The target is a DUF982 domain-containing protein from Rhizobium.

Target sequence: MSDHSAFWKKPISIDLDSGERMVLRSPQDALYALVSDWPVKGGVHQQRAVDFCRAWLAGRMPAETVRQAFILAALEAGVAIHDDDEDGAGSSVLNPSV

Starting binder sequence: SEVKELLKDILNAAKEAKKELAELIEEGDHSDDAKILLRIAYEILKSQRKRIKKAAKDKNLSEEEKYKILERYKKMLNNGTLKQIREFVKEN

Backbone model:
Amino acid sequence: MSDHSAFWKKPISIDLDSGERMVLRSPQDALYALVSDWPVKGGVHQQRAVDFCRAWLAGRMPAETVRQAFILAALEAGVAIHDDDEDGAGSSVLNPSV
Amino acid sequence: SEVKELLKDILNAAKEAKKELAELIEEGDHSDDAKILLRIAYEILKSQRKRIKKAAKDKNLSEEEKYKILERYKKMLNNGTLKQIREFVKEN
């Protein structure tokens, strides 16, 4: 089934070189990150992730499959992905929301 | 030097990550998608050694530029990028 939703179920947060964090919620966001300031030029997995984003734009690729390709591109380029706060609803260090 | 010590730390961390992925590949009855993801991630880590070493030895990079590149890889290995792979495999 082709999912027309632009949003992943779980966003991906990546660190920029500045120390700022970029939140990616969709293959469209991922495409922007991959083609703008991606730290490694000419990466095989960078290009694969771009191709998957474009296939998603054409309605030929599930959004979650693009999410997997993006994670591999990040691994290739040394881009840190921060956890969504999946355990944030459990308990904090003294406060679950932290 | 700082670049040398950072390089050593990164190569050790990458080796441990590769070992973990290899163990996952061999241990689980995983979905086809999980198997594919694990094998690709393993190959990326395997080839990454060359990329990291090349950056550390690049004559066209300043010491500061080398340090930045290496620190990015260290941060990636210590943060959730590999966790995302593990969580996908666990859920599928």

Every structure and binding outcome described here came from a computational prediction, and none was measured.

The first variant combined I40->F, Y73->N, K75->Y and L82->R, and the modelled interface deteriorated sharply. The binder's I40 (helix 2) and L82 (helix 4) had rested on target L72 and L75, respectively. In helix 3, its Y73 had covered target A77 and G78, and its K75 had touched D15 and A80. The variant could not be placed reliably, leaving no contacts to single out a culprit.

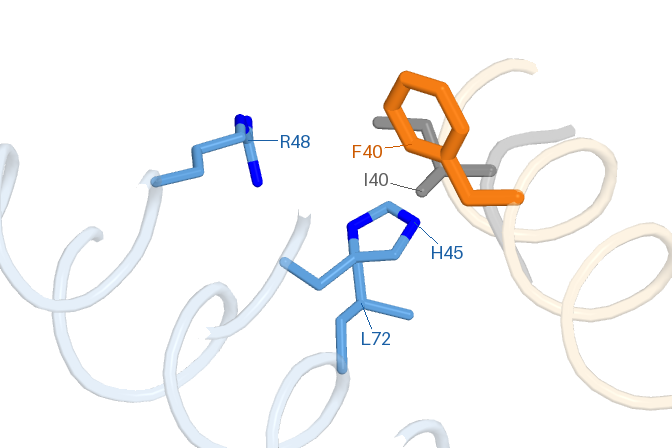
I40->F near target H45, R48 and L72, with the old side chain gray, the new one orange and target residues blue. Here and below, any dashes link polar atoms that lie close in one sampled model; only those that persist from model to model count as bonds in the text.

With L37->M in helix 2 and R72->M in helix 3, predicted affinity fell steeply. Binder L37 had leaned on target L72, while binder R72 had lain against P39 and G78 and hydrogen-bonded to the backbone of A77. Methionine cannot donate that bond, which may have mattered, although no trustworthy complex emerged to confirm it.

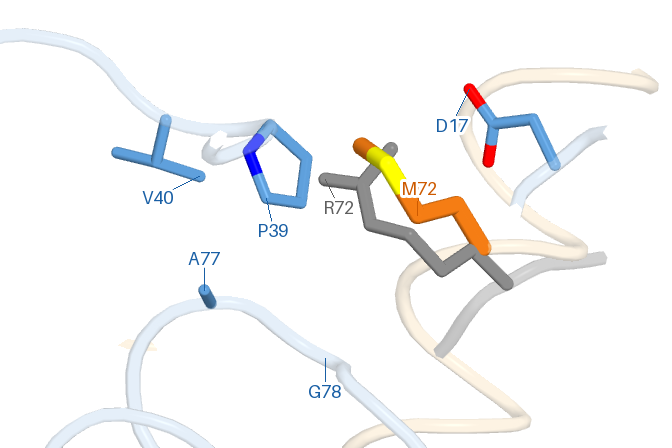
R72->M laid onto the earlier design's pose, with target D17, P39, V40, A77 and G78.

Pairing L37->S with Q84->I in helix 4 was expected to hurt. The small serine only grazed target Q68 and L72. Isoleucine kept the glutamine's packing on target I71 and I81 but gave up its hydrogen bond to R67. Nearby, binder G80 and T81 lost backbone bonds to the target, so the cost may have spread along the helix.

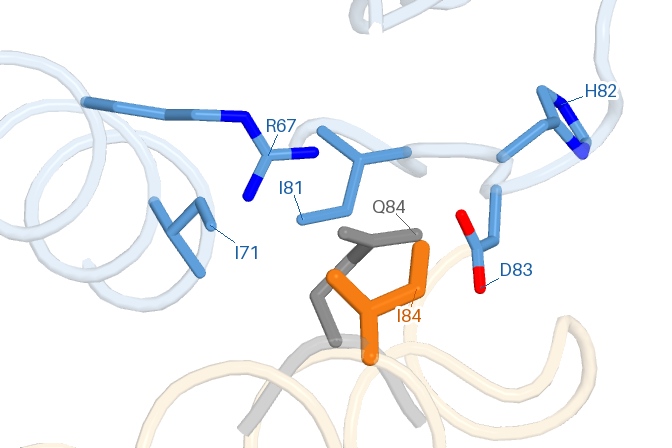
Q84->I among target R67, I71, I81, H82 and D83.

The next variant carried I40->E and I52->V in helix 2, with Q84->R and E87->D in helix 4. Predicted affinity held about level. Binder E40 stayed on target L72 and added a salt bridge to target R48. Binder R84 bonded to the backbone of target H82 but brought its positive charge near R67, and binder K83 lost its salt bridge to target D83. Positions 52 and 87 made no lasting contact. Gains and losses plausibly cancelled, and the starting design remained the running best.

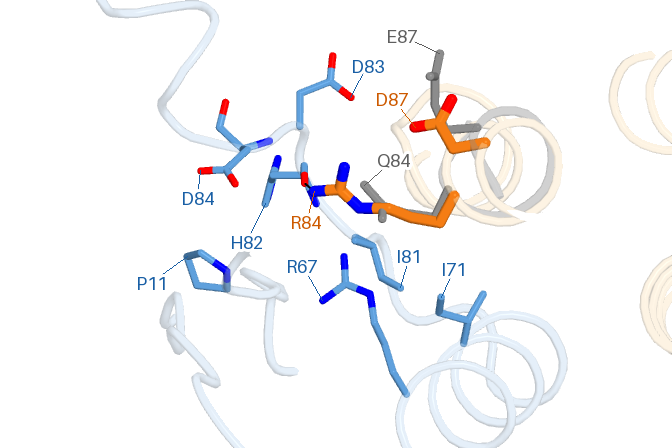
Q84->R and E87->D with target R67, I71, I81, H82 and D83.

For M76->A in helix 3 and E91->R near the binder's C-terminus, the predicted effect was negative. The long, flexible methionine had spread across target L75, G78, V79 and A80, whereas alanine reached only G78. Reversing the charge at 91 also removed a salt bridge to target K10. Either loss could account for the result.

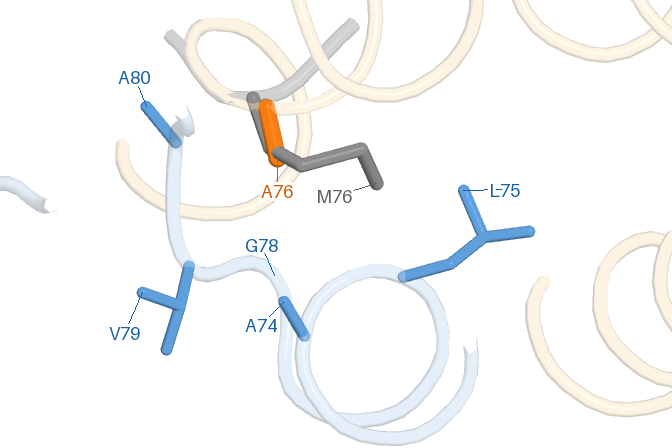
M76->A beside target A74, L75, G78, V79 and A80.

When L45->V in helix 2 joined L82->R, Q84->L and F88->I in helix 4, the modelled interface deteriorated badly. Binder V45 still touched target L75, but R82 abandoned that leucine, a poor partner for a charged group. Binder L84 packed against the target without bonding to R67, and I88 met target I71 where phenylalanine had met Q68. New salt bridges elsewhere apparently could not offset these changes and the lost backbone bond between binder G80 and target I81.

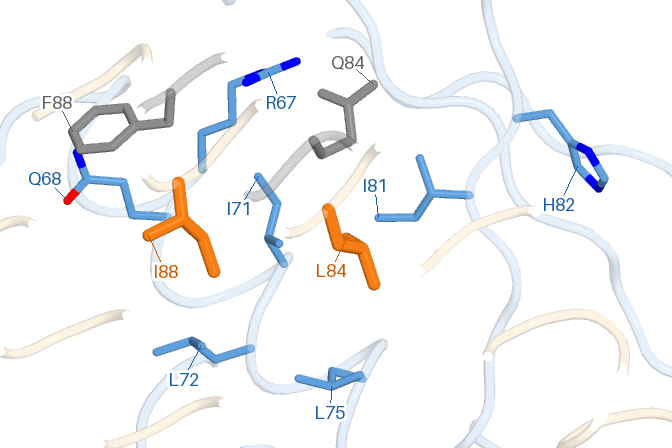
Q84->L and F88->I facing target R67, Q68, I71, L72, L75 and I81.

Q48->R in helix 2, together with E87->N, was expected to hurt a great deal. Binder Q48 had hydrogen-bonded to the backbone of target L75; the longer arginine bonded to the backbone of E76 instead. Binder Y73 meanwhile came off target A77 and G78. Position 87 had little contact either way, so I suspect the arginine disturbed the fit.

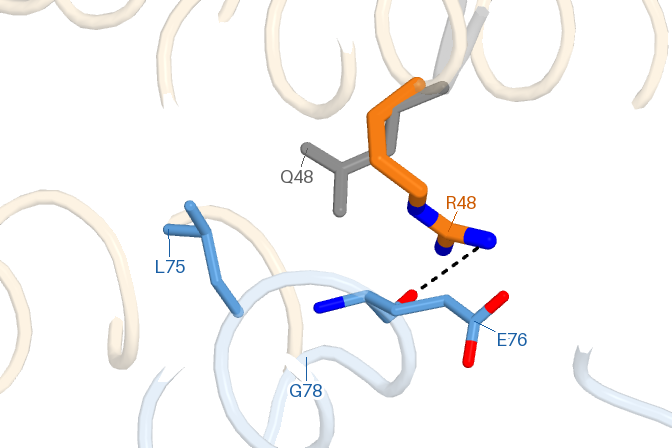
Q48->R beside target L75, E76 and G78.

Then came L37->Q and Q48->N, both in helix 2, and predicted affinity rose. Binder Q37 preserved the leucine's packing on target L72, while its amide added hydrogen bonds to the side chain and backbone of Q68. The shorter N48 kept the bond to the backbone of target L75. Adding polar contacts without sacrificing packing is a likely explanation, though neither mutation was tested alone. This variant became the running best, and both mutations were carried forward.

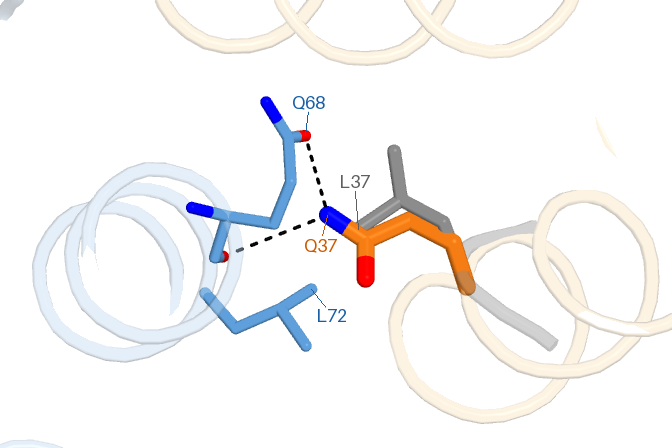
L37->Q alongside target Q68 and L72.

On that background, N48->R, R72->L, T81->L and Q84->F had a strongly negative predicted effect. The original binder residues had all donated hydrogen bonds: N48, R72 and T81 to the target's backbone, and Q84 to target R67. Three of the replacements were nonpolar and could not do so. That offers a possible reason, but the binder found no dependable position on the target.

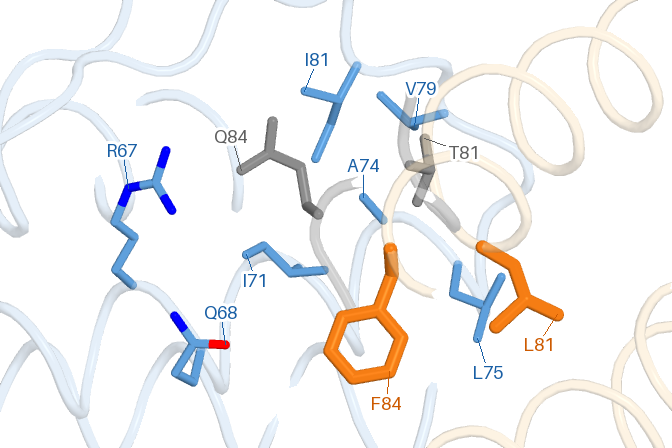
Q84->F and T81->L laid onto the earlier design's pose, with target R67, I71, A74, L75, V79 and I81.

Predicted affinity also dropped far with Y73->M and K75->Y in helix 3. In the running best, binder Y73 both covered target A77 and G78 and bonded to the backbone of E76, while binder K75 touched A80. Methionine lacks the ring and hydroxyl, and tyrosine at 75 adds bulk while removing a charge. Either might explain why no convincing complex formed.

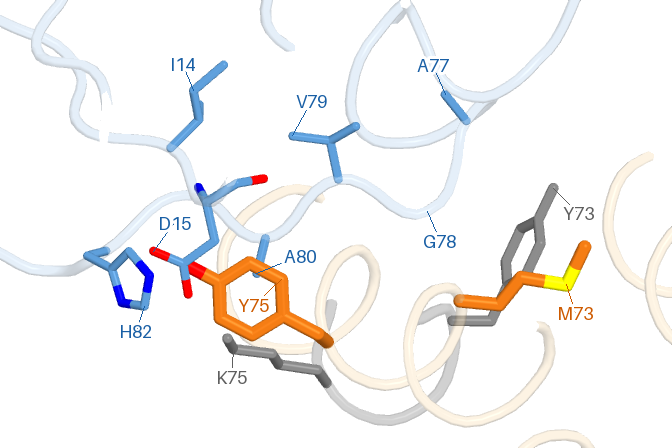
Y73->M and K75->Y laid onto the earlier design's pose, with target D15, A77, G78 and A80.

Combining I44->L, L45->Y, R72->F and Y73->F made the modelled interface deteriorate severely. Binder I44 had nestled among target H45, L72, L75 and E76, with binder L45 also against L75. The mutations reshaped that hydrophobic contact and stripped the hydrogen-bonding groups from 72 and 73. With the binder's placement again uncertain, these effects could not be separated.

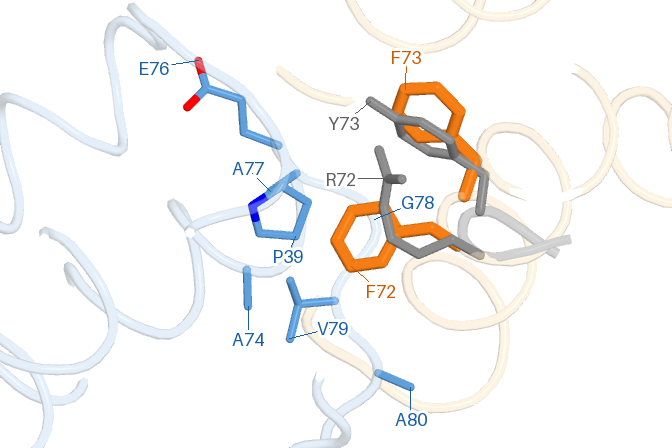
R72->F and Y73->F laid onto the earlier design's pose, with target P39, E76, A77 and G78.

The predicted effect of I40->N, Y73->T, M76->N and G80->W was negative. Binder N40 still met target L72, and N76 gained a bond to the backbone of V79 while losing A80, but T73 scarcely reached G78. At the start of helix 4, tryptophan lay across target I81, H82 and D83 without keeping glycine's backbone bond to I81. Binder T81 lost packing too, suggesting that the bulky ring had displaced this segment.

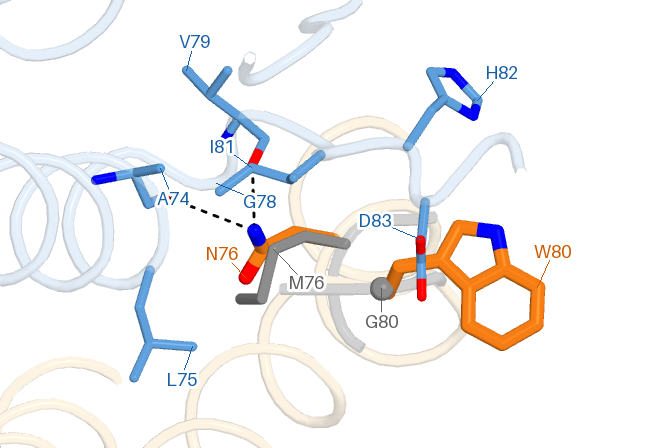
M76->N and G80->W with target L75, G78, V79, I81, H82 and D83.

With G80->E and Q84->N, predicted affinity fell. Binder E80 bonded to target H82 but sat near the like-charged D84, and the backbone bond to I81 disappeared again. Binder N84 bonded to target R67 and D83 yet no longer packed on I81. Binder T81 also lost its hold on target A74, V79 and I81. New side-chain bonds seemed a poor trade for the close approach glycine allowed.

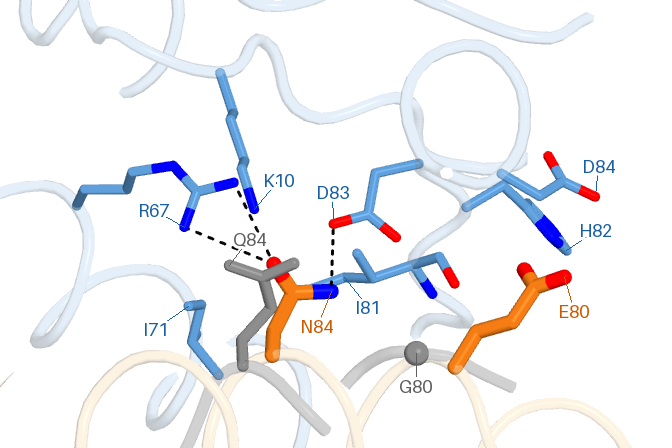
Q84->N and G80->E near target R67, I71, I81, H82, D83 and D84.

Q37->N, I40->S, K75->R and T81->V left the modelled interface about as good as before. The shortened binder N37 lost its bonds to target Q68, while R75 formed a salt bridge with target D15. Binder S40 still touched target L72, and V81 packed on L75 and I81 without threonine's hydrogen bonds. The salt bridge may have balanced the losses, and none of these mutations was kept here.

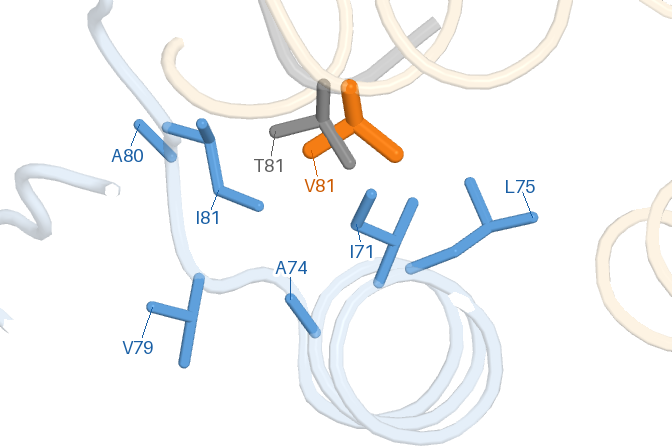
T81->V among target I71, A74, L75, V79, A80 and I81.

I44->T in helix 2 and K83->I in helix 4 were expected to hurt. The smaller, more polar threonine retained target L75 and E76 but let go of H45 and L72. Isoleucine at 83 could not replace lysine's salt bridge to target D83 and made no persistent contact. Both losses probably contributed.

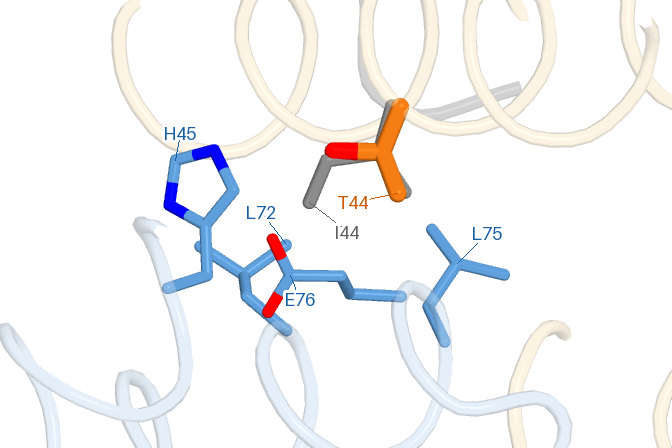
I44->T facing target H45, L72, L75 and E76.

With L11->E in helix 1, I40->S, T81->V and E87->D, the modelled interface improved. Binder position 11 stayed out of contact, S40 remained on target L72, and V81 again packed on L75 and I81. The binder's loop residue N79 moved from target A80 to a hydrogen bond with H82, but binder L82 left target L75 and D87 sat near the like-charged target D83. These contacts do not clearly explain the gain. All four mutations were kept in the new running best.

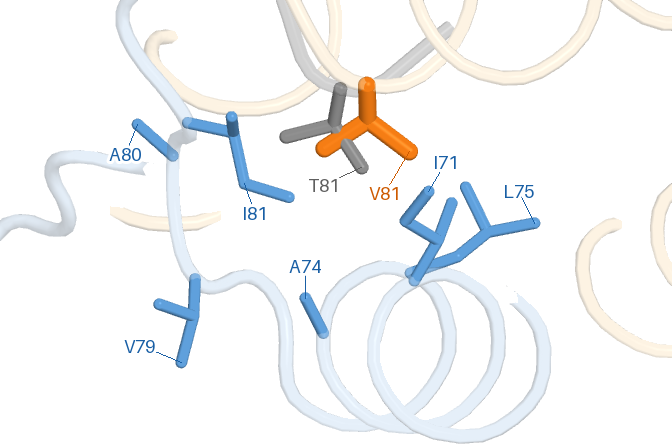
T81->V with target I71, A74, L75, V79, A80 and I81.

That variant was the best overall, with a confidently modelled interface and higher predicted affinity than the start. It carried L11->E, L37->Q, I40->S, Q48->N, T81->V and E87->D.

Final binder sequence: SEVKELLKDIENAAKEAKKELAELIEEGDHSDDAKIQLRSAYEILKSNRKRIKKAAKDKNLSEEEKYKILERYKKMLNNGVLKQIRDFVKEN

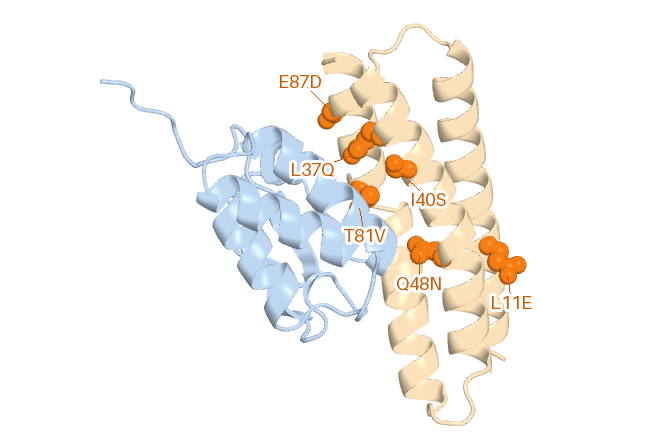
The whole final complex, with the target pale blue, the binder pale orange and the side chains that differ from the start as orange spheres.

So what does this target want? The predictions favor hydrophobic cover for its helix around I71, L72 and L75 and the adjoining loop, supplied by binder I44, L45, M76 and I85, with valine or threonine at 81. They favor hydrogen bonds to the target's exposed backbone from a compact amide at binder 48, arginine at 72, tyrosine at 73 and glycine at 80. Around that core, they favor glutamines at binder 37 and 84, which both pack and bond toward target Q68 and R67, and positive side chains at 75 and 83, facing target D15 and D83. Binder position 40 tolerated small or polar residues.

The predictions argue against replacing binder R72, Y73 or G80, shrinking I44 or M76, putting arginine at 48 or 82 or tyrosine at 75, and making 84 purely hydrophobic. Since every variant changed several residues together, these preferences remain inferences from combinations.